Side-chain replacements in a nanobody against a lasso peptide biosynthesis B2 protein

The target is a lasso peptide biosynthesis B2 protein from Brevundimonas, or possibly one domain of it. Its site is a largely hydrophobic surface of helices, strands and loops. All structures and outcomes here are model predictions, untested by experiment.

Target: MEDLLRLAAEELLHPTSAPDDRIPPPALPSARLPAPPPIRPTLRDVATFAVIWIDAVRRRPTLLELSHRYARRAGRRSDPEALAARVEVFRQLLPLAPWTGACLLQAELLLRFVNAAGLDADWVFGVRTFPFLAHCWLQNGDQCVSEAPETLTVYRPILVI

Starting nanobody, the initial lead: QVQLVESGGGSVQAGGSLRLSCAASGVIDSIFAMGWFRQAPGKQREFVAAIIILAGSTYYADSVKGRFTITRDNAKNTMYLQMDSLKPEDTAVYYCNALTFSPYYGSKHYWGQGTQVTVSS

Both chains are numbered sequentially, without an antibody scheme. Replacements are always in the binder.

The first variant, p.Ser30Thr/p.Ser102Thr, changes serines that graze target Thr62 and Leu63, and Ala102 and Leu104, respectively. Compared with the current lead, it is predicted to grip far less firmly. The threonines add no contact, and binder Asp29 loses its backbone hydrogen bond to target Leu64. Branching may disturb these loops.

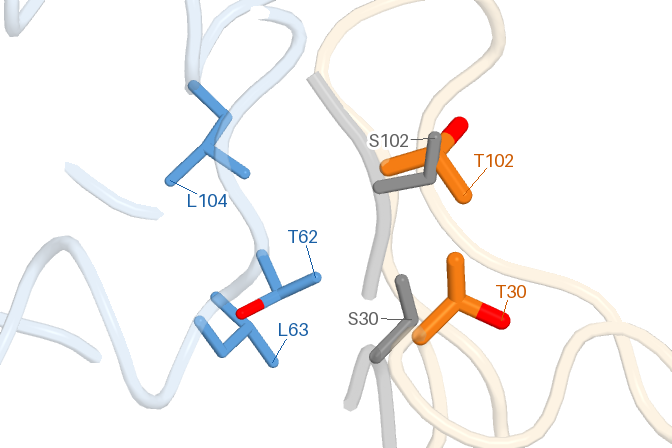
Replacements p.Ser30Thr/p.Ser102Thr near target Thr62, Leu63 and Leu104, with old side chains gray, new ones orange and target residues blue. Dashes in these pictures mark polar contacts in a single prediction; the text goes by what most predictions agree on, which may be fewer bonds.

In p.Leu54Asp/p.Leu99Ile, the old Leu54 lies against target Leu63, Ser67 and Leu159, and Leu99 against target Phe132. Following the change, predicted binding is greatly reduced. No reliable pose emerges; a charge among leucines is one plausible cause.

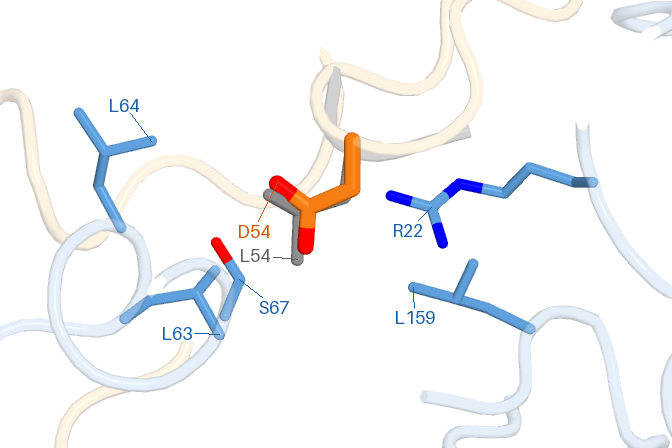
Replacement p.Leu54Asp, overlaid on the earlier pose, with target Arg22, Leu63, Ser67 and Leu159.

Variant p.Asp29Glu/p.Phe32Ile/p.Leu99Phe alters Leu99 along with Asp29, whose backbone bonds to target Leu63 and Leu64, and Phe32, which rests on target Leu63, Phe125, Ala134 and Ile158. The change sharply decreases predicted affinity. The model cannot place the binder with confidence, so the cause stays unclear.

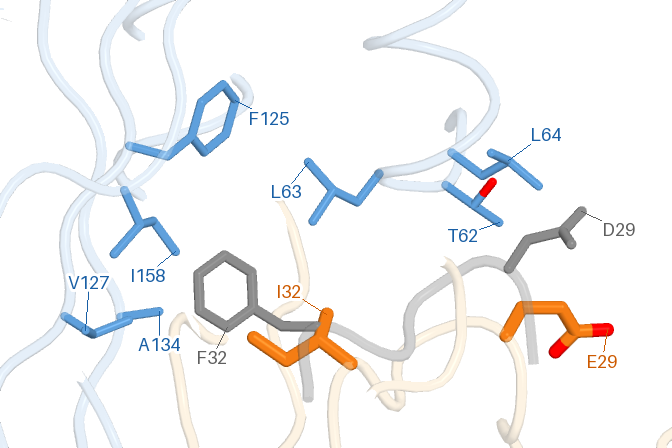
Replacements p.Asp29Glu/p.Phe32Ile with target Thr62, Leu63, Leu64, Phe125 and Ile158.

Variant p.Ser30Thr/p.Phe101Tyr changes peripheral Ser30 and Phe101, which fills a pocket of target Leu63, Cys103, Leu104, Phe125 and Ala134 to Cys136. It yields a binder expected to grip much less firmly. Its pose is uncertain, and either Thr30 or a buried hydroxyl could be responsible.

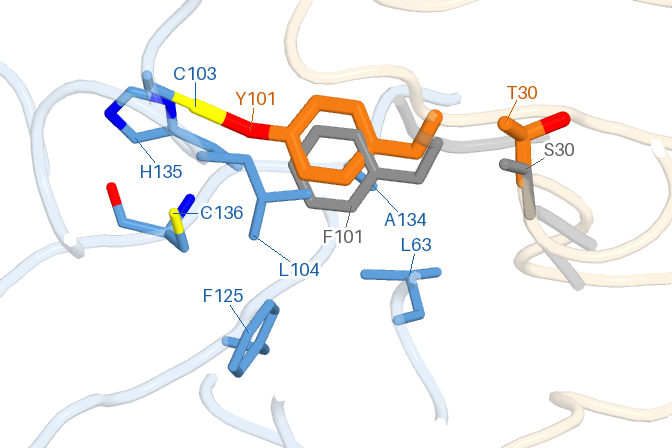
Replacements p.Ser30Thr/p.Phe101Tyr with target Leu63, Cys103, Phe125 and Cys136.

In p.Leu54Ile/p.Ser107Leu, Leu54 leaves its hydrophobic patch, and Ser107 gives up the hydroxyl that bonds to the backbone of target Ala134. Modelled binding is then strongly reduced. No dependable pose is found, perhaps because neither new shape fits.

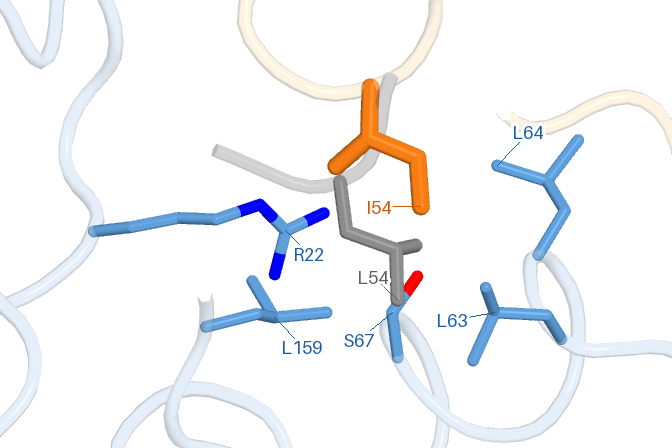
Replacement p.Leu54Ile with target Leu63, Ser67 and Leu159.

Variant p.Ser57Arg/p.Thr58Ser/p.Phe101Tyr changes the pocket residue Phe101, plus Ser57, which skims target Ser17 to Pro19, and Thr58, which hydrogen-bonds to target Ser17. This decreases predicted affinity. Arg57 and Tyr101 bond to the backbone of target Ile158 and Cys136, respectively, but the pose shifts, and Ser58 and several framework residues lose contact. The new bonds apparently do not repay those losses.

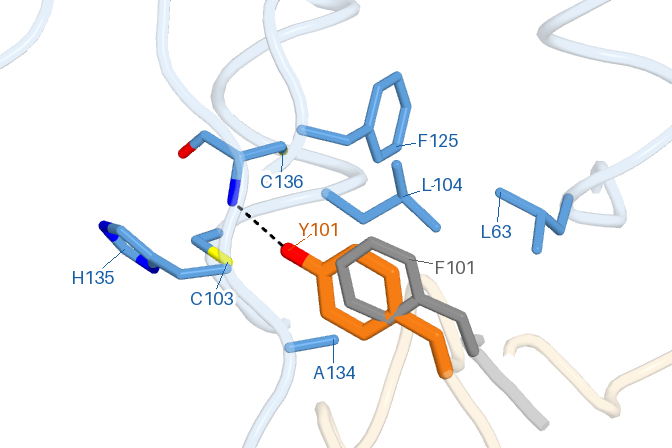
Replacement p.Phe101Tyr with target Cys103, Phe125, His135 and Cys136.

Variant p.Ser57Gly/p.Leu99Thr/p.Ser107Gln replaces lightly engaged Ser57, Leu99 on target Phe132, and Ser107 on target Leu133 and Ala134. The predicted grip is less firm. Gln107 keeps the serine's contacts, while Gly57 has no steady partner and Thr99 only brushes the target. Lost packing on the target's N-terminus may contribute.

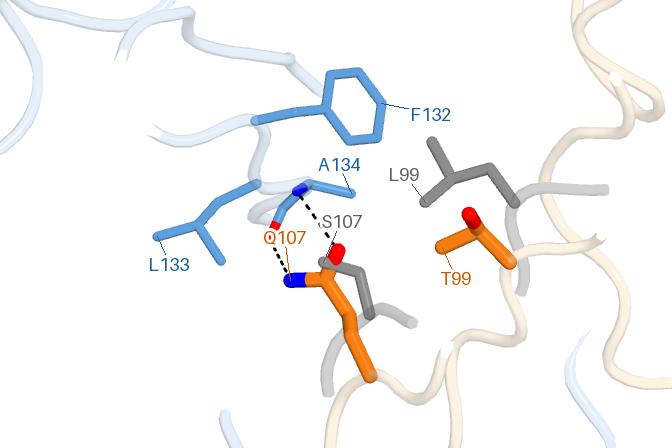
Replacements p.Leu99Thr/p.Ser107Gln with target Phe132, Leu133 and Ala134.

In p.Ala33Met/p.Tyr104Leu, the old Ala33 has no stable contact, and Tyr104 leans on target Arg60 and Trp99. Following the change, predicted binding is enhanced, and this variant becomes the current lead. Binder Leu104 retains target Trp99, while Met33 reaches target Phe132. A flexible, nonpolar side chain against that ring plausibly helps, although the replacements are not tested separately.

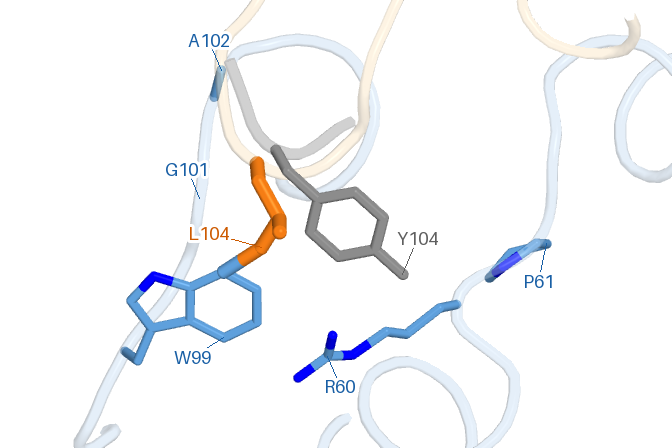
Replacement p.Tyr104Leu with target Arg60, Pro61 and Trp99.

Variant p.Asp29Leu/p.Leu104Ile changes Asp29, on target Thr62 and Leu64, and the binder's Leu104, on target Trp99. It greatly decreases computed affinity. Ile104 still meets the tryptophan, but Leu29 loses both packing and the backbone bond to target Leu64, which seems the likelier cause.

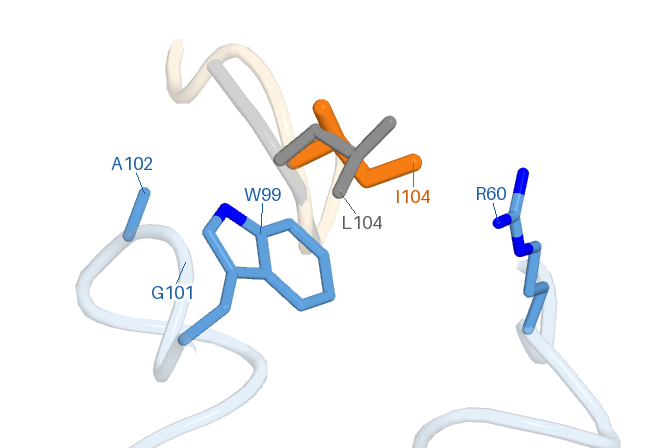
Replacement p.Leu104Ile with target Arg60, Trp99 and Ala102.

In p.Leu54Tyr/p.Leu99Lys, the departing leucines touch the patch around target Leu159 and, at position 99, target Phe132 and Ala134. The resulting binder is predicted to grip far less firmly. It has no convincing pose; a bulky ring or a charge may be hard to accommodate on these nonpolar surfaces.

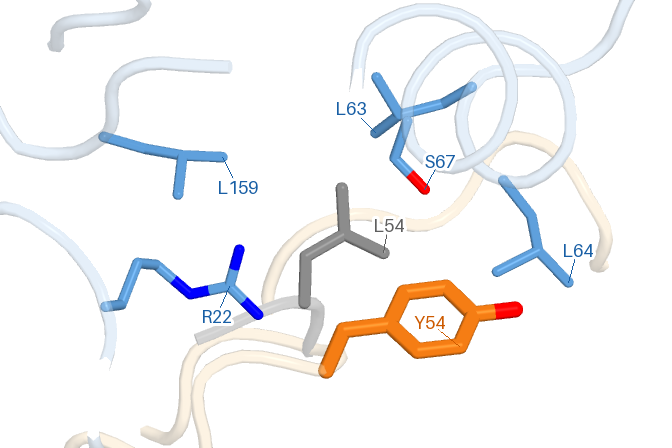
Replacement p.Leu54Tyr, overlaid on the earlier pose, with target Leu63, Ser67 and Leu159.

Variant p.Pro103Tyr/p.Leu104Gly/p.Ser107Gln alters three CDR3 residues: Pro103 on target Leu104 and Leu105, the binder's Leu104 on target Trp99, and Ser107 on target Ala134. Predicted binding is essentially unaltered, and the current lead stays. Tyr103 additionally reaches target Ala56, Arg60 and Pro61 and hydrogen-bonds to Glu108, but Gly104 abandons the tryptophan. Gain and loss may cancel.

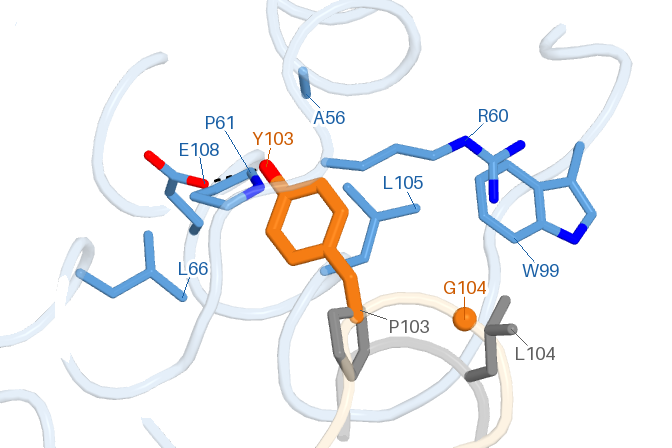
Replacements p.Pro103Tyr/p.Leu104Gly with target Arg60, Trp99, Leu105 and Glu108.

Variant p.Ala55Ser/p.Leu99Thr/p.Pro103Tyr changes Ala55, loosely near target Asp20, Arg22 and Leu159, Leu99 on target Phe132 and Ala134, and Pro103 on the target's helical leucines. This increases predicted affinity, and all three replacements enter the current lead. Ser55 and Thr99 make only glancing contact. Tyr103 again spreads its ring over the target and bonds to Glu108, now with binder Leu104 intact, making it the probable contributor.

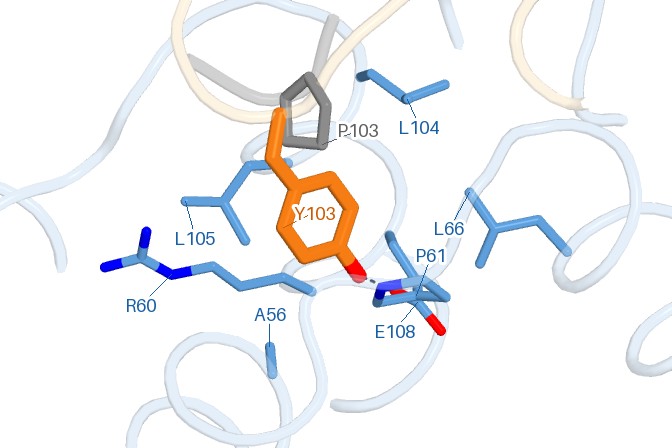
Replacement p.Pro103Tyr with target Ala56, Arg60, Pro61, Leu105 and Glu108.

In p.Phe32Leu/p.Phe101Met/p.Ser107Gln, both outgoing rings touch target Phe125 and Ala134, and Ser107 bonds to the backbone of that alanine. The expected grip is firmer, and this becomes the current lead. The pose shifts: Leu32 holds target Leu63, Phe125 and Ile158, Met101 holds Phe125 and Ala134 to Cys136, and Gln107 rests on Leu133 and Ala134 without the bond. Slimmer side chains may seat better together, though the contacts alone do not explain the gain.

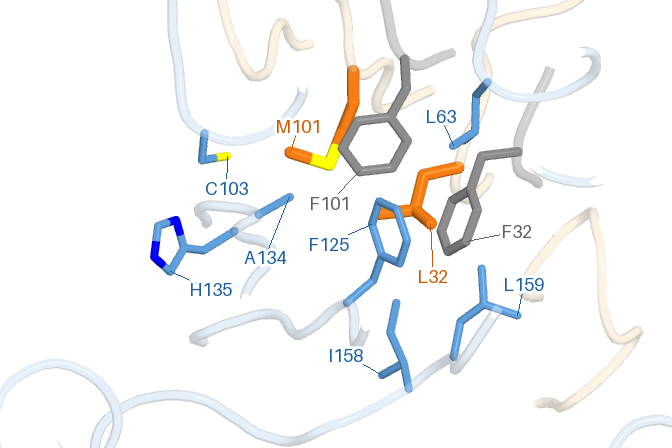
Replacements p.Phe32Leu/p.Phe101Met with target Leu63, Phe125, Ala134 and Ile158.

Variant p.Leu32Phe/p.Thr99Gly replaces Leu32, on target Leu63, Phe125 and Ile158, and Thr99, which just brushes target Phe132 and Ala134. Following the change, predicted binding is much reduced. Phe32 regains target Ala134, but the pose moves, Gly99 has no steady contact, and binder Ile52 loses target Leu159. The ring may crowd this arrangement, or glycine may loosen CDR3.

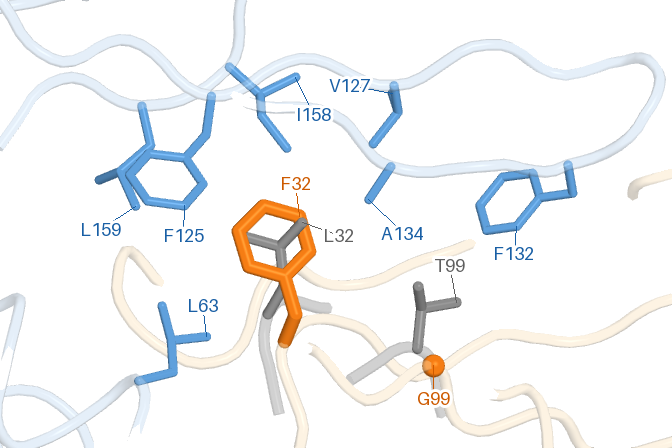
Replacements p.Leu32Phe/p.Thr99Gly with target Leu63, Phe125, Phe132 and Ile158.

Variant p.Ser30Ala/p.Tyr59Phe/p.Ser102Gly removes the hydroxyls of two marginally engaged serines and of Tyr59, which now lies on target Arg156 and Ile158. It decreases modelled affinity. The pose shifts and Phe59 only skims target Ile158, suggesting that tyrosine suits this partly polar edge better, although the serines may also matter.

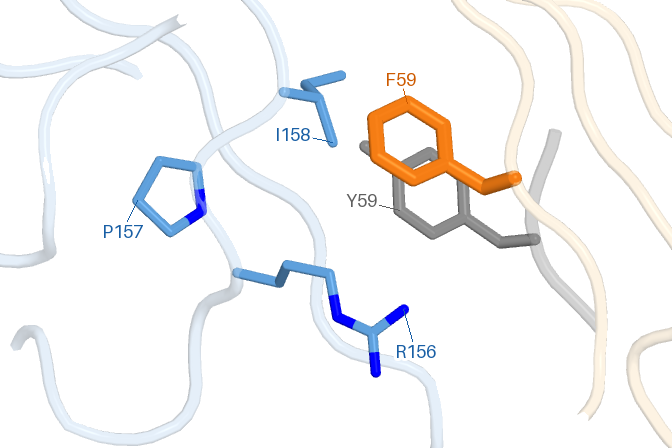
Replacement p.Tyr59Phe with target Arg156, Pro157 and Ile158.

In p.Ile52Gln/p.Leu54His/p.Tyr103Glu, the old Ile52 touches target Ile158 and Leu159, Leu54 covers target Leu63, Leu64, Ser67 and Leu159, and Tyr103 bonds to target Glu108. The binder is predicted to grip less firmly. Gln52 and His54 put polar groups on nonpolar surface, Glu103 sits near the like charge of target Glu108, and Met33 leaves target Phe132 as the pose shifts. Each could contribute.

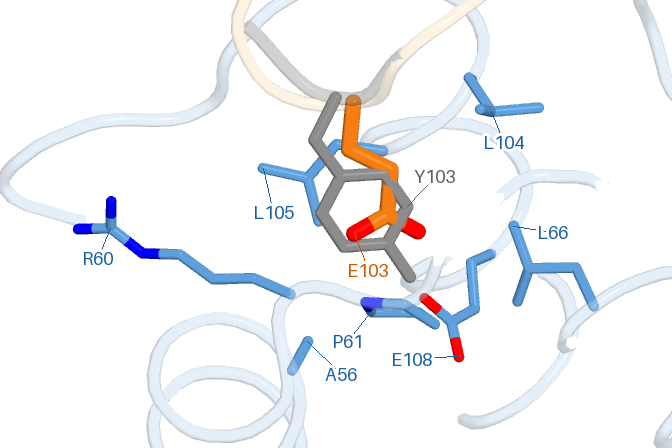
Replacement p.Tyr103Glu with target Arg60, Pro61, Leu105 and Glu108.

The best design overall carries p.Phe32Leu/p.Ala33Met/p.Ala55Ser/p.Leu99Thr/p.Phe101Met/p.Pro103Tyr/p.Tyr104Leu/p.Ser107Gln. It is predicted to bind far better than the starting nanobody, with a confidently modelled interface.

Final nanobody: QVQLVESGGGSVQAGGSLRLSCAASGVIDSILMMGWFRQAPGKQREFVAAIIILSGSTYYADSVKGRFTITRDNAKNTMYLQMDSLKPEDTAVYYCNATTMSYLYGQKHYWGQGTQVTVSS

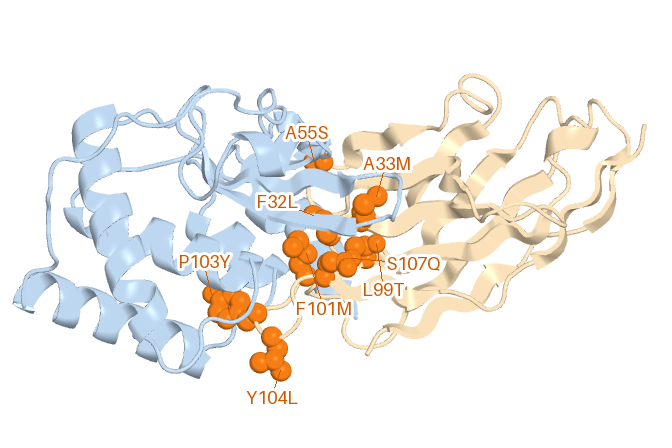
The final complex, with the target pale blue, the binder pale orange and side chains that differ from the start as orange spheres.

Because replacements come in groups, preferences at single positions are inferences. The predictions favor a nonpolar core: binder Leu32 and Met101 around target Phe125, Ile52 and Leu54 by target Leu159, Met33 on target Phe132, and Leu104 on target Trp99. Binder position 103 appears to want a ring that can also donate a hydrogen bond to target Glu108. At the rim, the predictions favor keeping Asp29, with its backbone bond to target Leu64, and Tyr59 against target Arg156, while Thr99 and Gln107 are accommodated.

They disfavor an acid near target Glu108, charge on the hydrophobic patches, and glycine in place of a packing side chain. Every variant that alters binder Asp29, Ser30 or Leu54 is predicted to bind less well, even when the replacement looks conservative.